Nanobody design against ZapA

The target was an archaeal sequence annotated as the cell division protein ZapA, possibly a single domain of it. The site lay mainly on its N-terminal helix, with parts of two other helices alongside. All structures and binding effects described here were computed, not measured.

Target sequence: MEIQIKMVSAASEVFNYKKKNPIAIHEEIFQHVSDHIKEQRIRDGHIKLAMIAAAGKAFEIANKNPDLSEKEQLKQFVDHIPEILASIEED

Starting nanobody: QVQLQESGGGLVQAGGSLRLSCAASGQTDSIIVIGWFRQAPGKEREFVALIIWGSDVPYYADSVQGRFTISRDNAETTVYLQMNSLKPEDTAVYYCAAQIRSDRPSGSHDEYWGQGTQVTVSS

The two are predicted to dock like this:
């Protein structure tokens, strides 16, 4: 299953949304990610959980680094993939 | 639209090396990420590696870390997977896939897959 590439997909959408909506709050970000998950037709609960966790980390990165390009924000995001995957496996 | 073509597969002895290529054509400026995946007969398709488009930061599955390297030429739209220290367990059809940002309001990404290239590692 392509969980890692779906996590990158979710993070990318957070970064893009935040650039278009710089004052977006957590609720708006998770609503956007929820819509993204539906459009991608993701039905696997484990993958959905990973995408939501990726969105949270991406939002944190975006808030700390608002001037970085999406590509550079994704670069920072990739470093967190192992920790996110580990966290959702304990659930 | 993006088209992906894999090449470089073949038969190799355990311990050997192969280099796979994924040539992307079309609207390549909208690519977000390219990944390599593989599928052995009777098994689920599994993640191998990905590369972030532009920044070229790689990420690898644990099973290939240290043996495989994903890269991109600076100016090219071709992604490579250098596979070293190959094992019989690496035998599979290898696919590249790309995610492309769409214009849809929901933030959908379009996903494109190559046709695959066979890698066979004999013991």
């Amino acid at each position: 299953m392509e969980i890692q590439i779906k996590m990158v997909s979710a993070a990318s959408e957070v970064f893009n949304y935040k650039k278009k909506n710089p004052i977006a709050i957590h609720e708006e970000i998770f609503q956007h990610v929820s819509d993204h998950i539906k459009e991608q037709r993701i039905r696997d609960g484990h993958i959905k959980l990973a995408m939501i966790a990726a969105a949270g980390k991406a939002f944190e990165i975006a808030n700390k680094n608002p001037d970085l390009s999406e590509k550079e924000q994704l670069k920072q995001f990739v470093d967190h993939i192992p920790e996110i995957l580990a966290s959702i496996e304990e659930d | 639209q993006v088209q992906l073509q894999e090449s470089g597969g073949g038969l190799v002895q355990a311990g050997g090396s192969l280099r796979l290529s994924c040539a992307a054509s079309g609207q390549t400026d909208s690519i977000i990420v390219i990944g390599w995946f593989r599928q052995a007969p009777g098994k689920e398709r599994e993640f191998v590696a990905l590369i972030i488009w532009g920044s070229d930061v790689p990420y690898y599955a644990d099973s290939v870390q240290g043996r495989f390297t994903i890269s991109r030429d600076n100016a090219e739209t071709t992604v490579y997977l250098q596979m070293n220290s190959l094992k019989p367990e690496d035998t599979a059809v290898y696919y590249c896939a790309a995610q492309i940002r769409s214009d849809r309001p929901s933030g959908s990404h379009d996903e494109y897959w190559g046709q695959g290239t066979q890698v066979t590692v004999s013991s």

Numbering runs sequentially along each chain, not by an antibody scheme. Each trial edited the baseline, the best design up to then, and was compared with it.

Trial 1 introduced Pro58Thr and Gln99Asp, which were predicted to improve binding. In CDR3, Gln99 had rested against target Ile5 and hydrogen-bonded to Ser9. Asp99 kept these contacts, formed a salt bridge with target Lys6 and hydrogen-bonded to Gln40. CDR2 position 58 only grazed target Val78 before and after. Pairing an acid with the lysine was a plausible source of the gain, though neither edit was tested alone. Both entered the baseline.

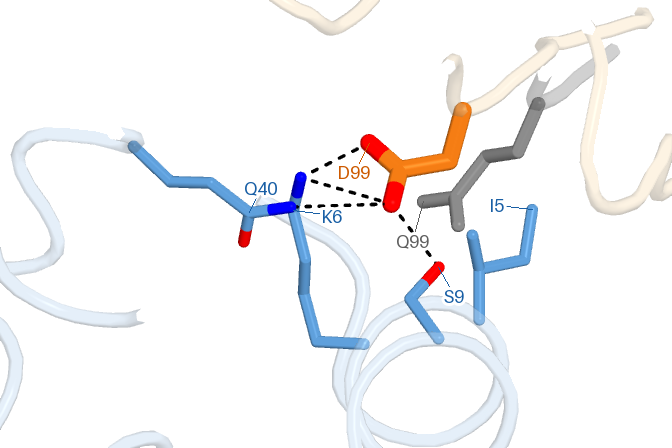
Gln99Asp with target Ile5, Lys6, Ser9 and Gln40; close-ups show the old side chain in gray, the new one in orange and target residues in blue. The close-ups each come from a single predicted structure, whose polar contacts are dashed; the text counts only contacts that most of the models share.

In trial 2, the Tyr59Asp and Glu111Asn variant was predicted to bind far worse than the baseline. Tyr59 in CDR2 had lain against target Ile81 and Pro82, and Glu111 in CDR3 against target Met1. The variant could not be placed reliably on the target and was dropped. A small acid would cover that nonpolar Ile81 and Pro82 surface poorly, though this pair could not separate the two effects.

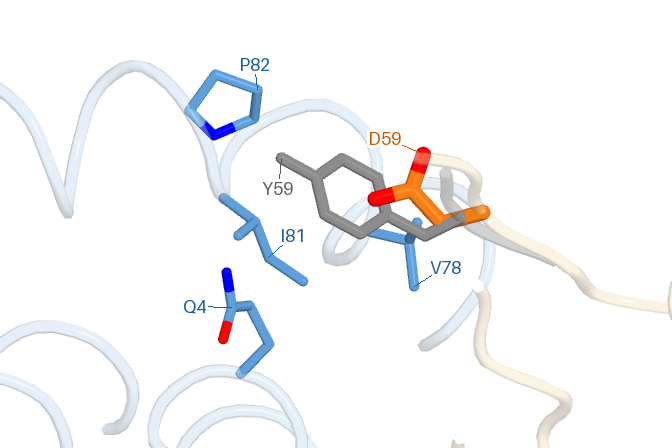
Tyr59Asp with target Gln4, Val78, Ile81 and Pro82.

In trial 3, the Ser102Glu and Asp110Ile variant was expected to bind about as tightly as the baseline. In CDR3, Ser102 had brushed target Glu39 and Asp110 had leaned on target Gln40. Neither replacement made a lasting contact, and binder Asp99 lost its hydrogen bond to Gln40, suggesting that these contacts mattered little. The baseline stayed.

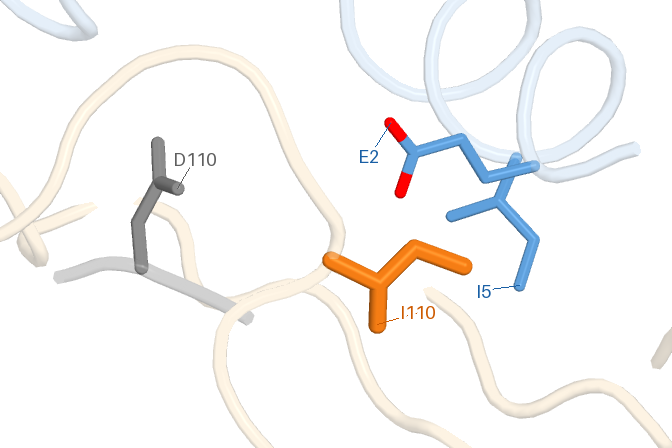
Asp110Ile with target Glu2 and Ile5, the old binder laid onto the new pose.

In trial 4, Tyr59Ile gave a much weaker predicted binder, and was discarded. The tyrosine's fit against target Ile81 and Pro82 gave way to an uncertain binding position. Being nonpolar was apparently not enough here; a shorter, branched side chain may have lacked the ring's reach and flat face.

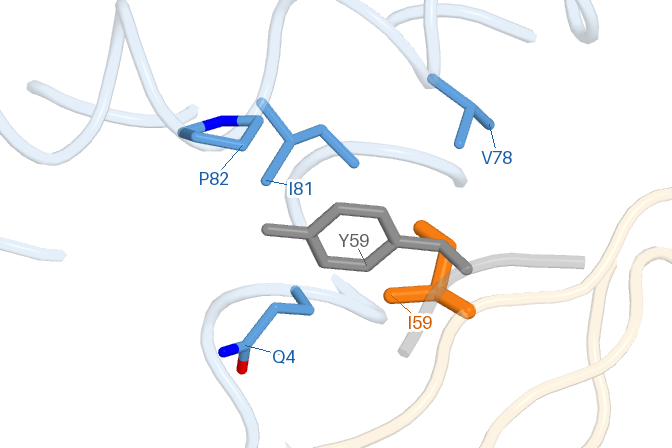
Tyr59Ile with target Gln4, Val78, Ile81 and Pro82.

Trial 5 modelled Ile52Leu and Asp99Phe, which appeared to impair binding severely. Ile52 in CDR2 had sat against target Val8 and Leu74, while Asp99 had engaged target Ile5, Lys6, Ser9 and Gln40. No dependable complex emerged, and the pair was dropped. Phenylalanine could supply neither the salt bridge nor the side-chain hydrogen bonds, although the altered shape at binder position 52 may also have hurt.

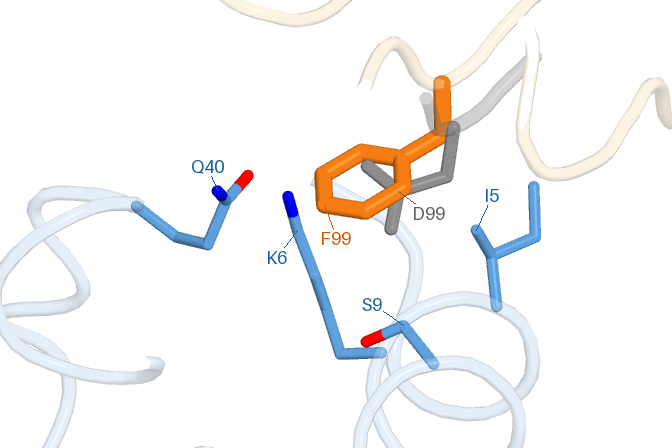
Asp99Phe with target Ile5, Lys6, Ser9 and Gln40.

With Ser55Asp and Tyr59Asp, in trial 6, the binder's predicted grip was far worse. Ser55 in CDR2 had touched target Lys71, and Tyr59 had covered target Ile81 and Pro82. An acid near a lysine could be favorable, but any such benefit did not offset the tyrosine's replacement. The variant had no trustworthy placement and was set aside.

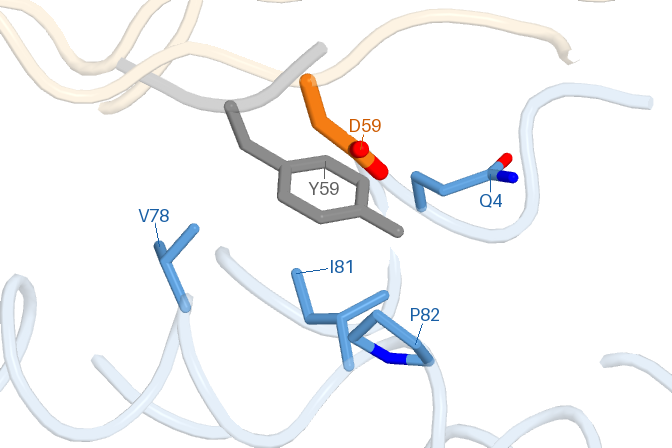
Tyr59Asp with target Gln4, Val78, Ile81 and Pro82.

Trial 7 introduced Gly35Lys, which was predicted to impair binding greatly. Gly35, at the end of CDR1, had only just reached target Ile5, and the variant found no reliable position. A long, charged side chain probably had no room where the helix approached the nanobody's surface. Glycine was retained.

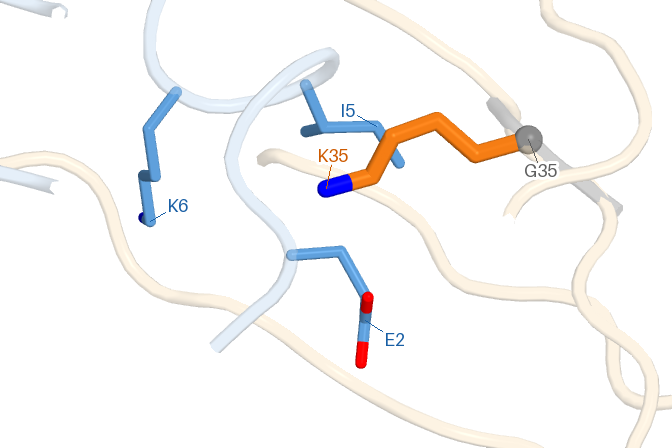
Gly35Lys with target Glu2, Ile5 and Lys6, the variant laid onto the earlier design's pose.

In trial 8, the Tyr59Gln variant was computed to bind much worse than the baseline, and was not kept. Its placement was again uncertain. Glutamine could still form hydrogen bonds but offered target Ile81 and Pro82 no ring, consistent with a need for broad aromatic packing.

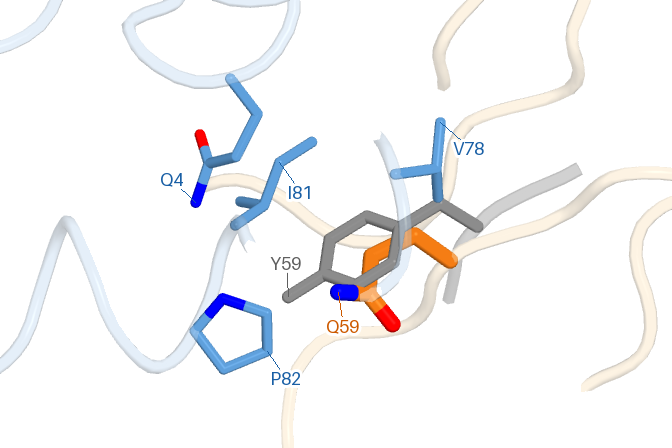
Tyr59Gln with target Gln4, Val78, Ile81 and Pro82.

In trial 9, the Glu111Ile variant was expected to bind far more tightly than the baseline. Glu111 had touched target Met1, whereas Ile111 nestled against target Glu2 and Lys6. It probably packed on the carbon portions of those side chains, while also removing a negative charge near Glu2. Binder Arg101 switched its salt bridge from target Glu13 to Glu70, and binder Asp99 lost its hydrogen bond to target Gln40. Ile111 joined the baseline.

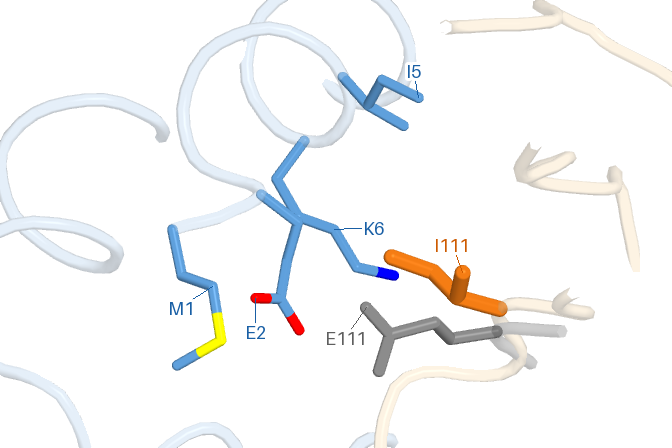
Glu111Ile with target Met1, Glu2, Ile5 and Lys6.

In trial 10, Arg104Ala and Asp110Gly together gave a stronger predicted binder. CDR3 position 104 made no persistent contact before or after. Asp110 had by then only skimmed target Gln40, whereas Gly110 hydrogen-bonded to it through the backbone. Binder Ser102 gained a hydrogen bond to target Glu13, while binder Arg101 lost its links to target Ser12 and Glu70. Glycine may have let the loop settle differently, but the edits' contributions were not separated. Both were carried forward.

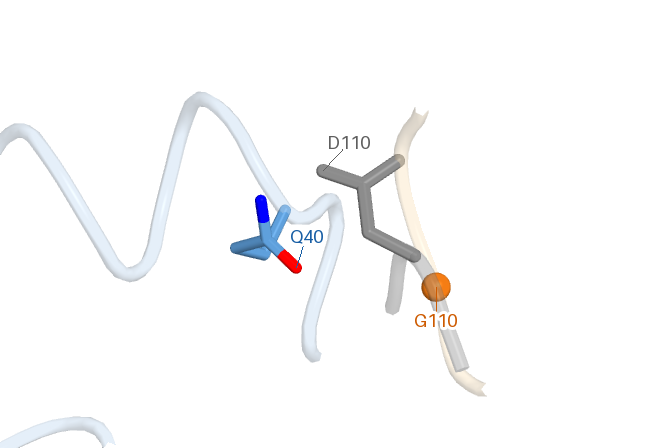
Asp110Gly with target Gln40.

Trial 11 modelled Val57Arg and Ala97Tyr, which appeared to weaken binding sharply. Val57 in CDR2 had packed against target Lys75 and Val78, and Ala97 in CDR3 had lightly touched target Ile5. The variant had no dependable position and was dropped. Arginine may have been repelled by Lys75, or tyrosine may have crowded Ile5.

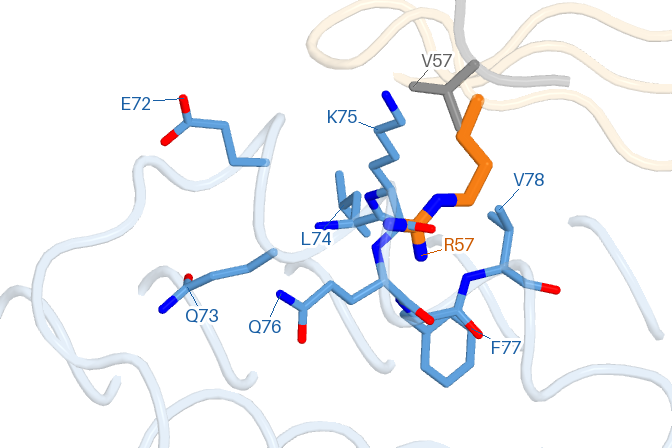
Val57Arg with target residues Glu72 to Val78, the variant laid onto the earlier design's pose.

With Ile111Tyr, in trial 12, the binder was predicted to grip the target far worse. Like the isoleucine, Tyr111 packed against target Glu2, Ile5 and Lys6, and it added hydrogen bonds to the backbone of Glu2 and Lys6. These contacts did not explain the loss, though the ring may have been too bulky. Ile111 stayed.

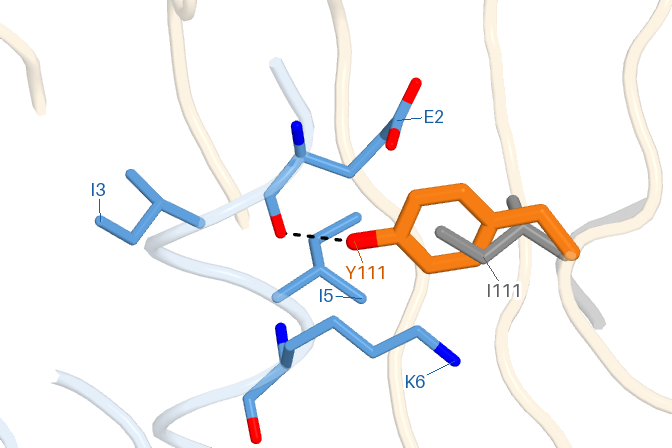
Ile111Tyr with target Glu2, Ile3, Ile5 and Lys6.

Trial 13 introduced Leu50Ala and Tyr59Phe, which were predicted to impair binding heavily. Leu50 in CDR2 had lain across target Gln4, Ile5 and Val8, with Tyr59 on target Ile81 and Pro82. The variant could not be placed reliably and was discarded. Alanine probably left a gap against the helix, so whether position 59 needed its hydroxyl remained unresolved.

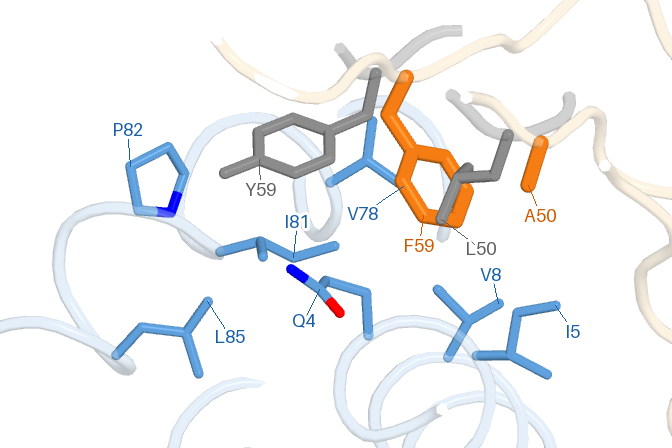
Leu50Ala and Tyr59Phe with target Gln4, Ile5, Val8, Val78, Ile81, Pro82 and Leu85.

In trial 14, the Ile32Leu and Asp103Ser variant was computed to bind better than the baseline. Ile32 in CDR1 had rested on target Ser9 and Ser12, and Leu32 also reached Val8. In CDR3, Asp103 had grazed target Lys20, while Ser103 held no contact. Binder Ile52 regained target Leu74 and binder Arg101 its salt bridge with target Glu70, although binder Trp113 left target Glu2. Fuller nonpolar packing may have helped, but neither edit was isolated. Both joined the baseline.

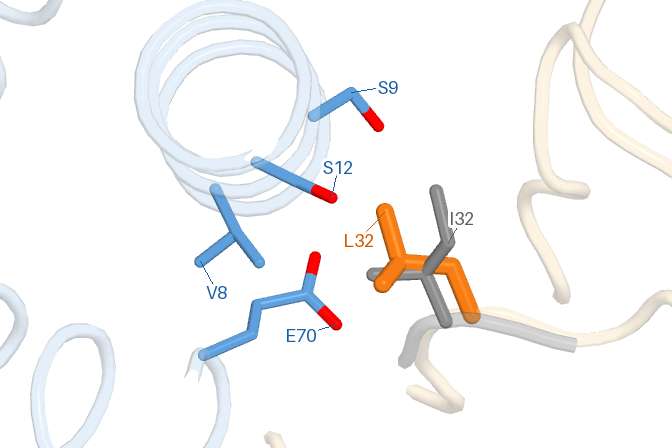
Ile32Leu with target Val8, Ser9, Ser12 and Glu70.

In trial 15, the Leu50Ile variant was expected to bind far more weakly than the baseline. Leu50 had packed on target Gln4 and Val8, whereas Ile50 met Ile5 instead. Binder Tyr59 picked up target Gln4, but binder Ile52 lost target Leu74. Branching closer to the backbone seemed to disturb the fit around Val8, even at the same side-chain size. Leucine stayed.

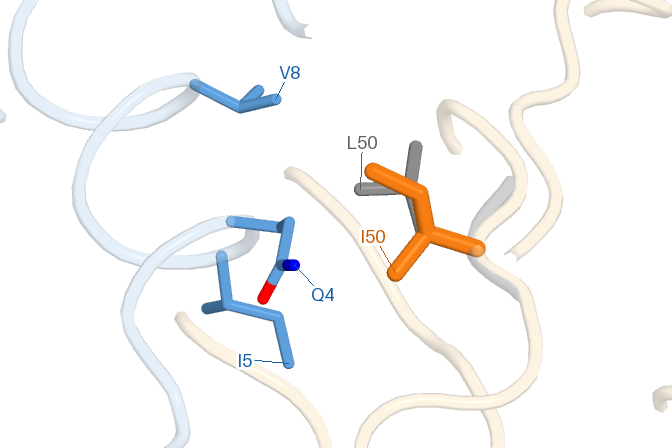
Leu50Ile with target Gln4, Ile5 and Val8.

In trial 16, Tyr59Asp alone gave a much weaker predicted binder, and was not kept. With the ring gone from target Ile81 and Pro82, no reliable complex emerged. This edit could therefore have accounted for the losses in trials 2 and 6 without its partners.

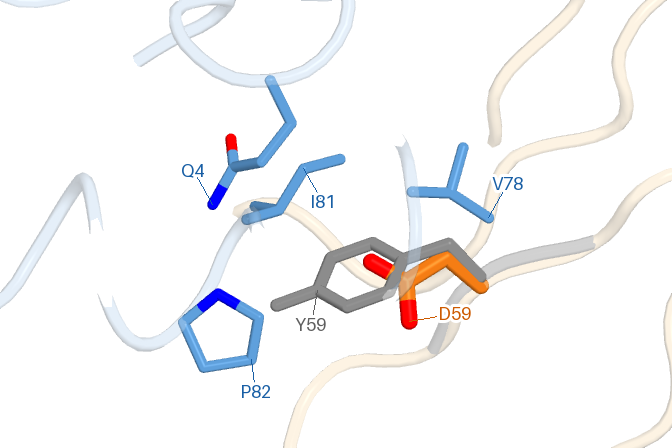
Tyr59Asp with target Gln4, Val78, Ile81 and Pro82, the variant laid onto the earlier design's pose.

The best design came from trial 14 and carried Ile32Leu, Pro58Thr, Gln99Asp, Asp103Ser, Arg104Ala, Asp110Gly and Glu111Ile. It was predicted to bind far better than the starting nanobody, with a confidently modelled interface.

Final sequence: QVQLQESGGGLVQAGGSLRLSCAASGQTDSILVIGWFRQAPGKEREFVALIIWGSDVTYYADSVQGRFTISRDNAETTVYLQMNSLKPEDTAVYYCAADIRSSAPSGSHGIYWGQGTQVTVSS

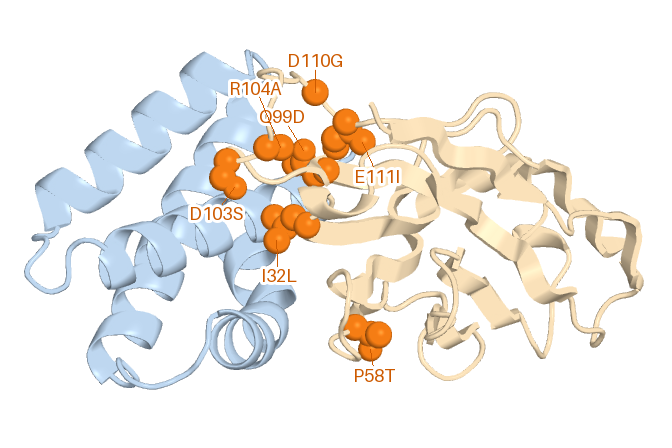
The final complex, with the target in pale blue, the binder in pale orange and side chains that differ from the start as orange spheres.

Overall, the predictions favored closely fitted nonpolar side chains along the target's N-terminal helix. The clearest cases were binder Ile111 against target Glu2, Ile5 and Lys6, and binder Leu50 against target Gln4 and Val8, with binder Leu32, Val33 and Ile52 also surrounding Val8. Nearby, they favored keeping binder Tyr59 over target Ile81 and Pro82. Polar support came from binder Asp99, paired with target Lys6 and Ser9, while the contacts of binder Arg101 and Ser102 varied between designs.

The predictions argued against aspartate, isoleucine or glutamine at binder position 59, isoleucine at 50, tyrosine at 111 and lysine at 35. On weaker evidence from paired edits, they also favored keeping the acid at binder position 99, a compact valine at 57 beside target Lys75, and a small residue at 97 beside target Ile5.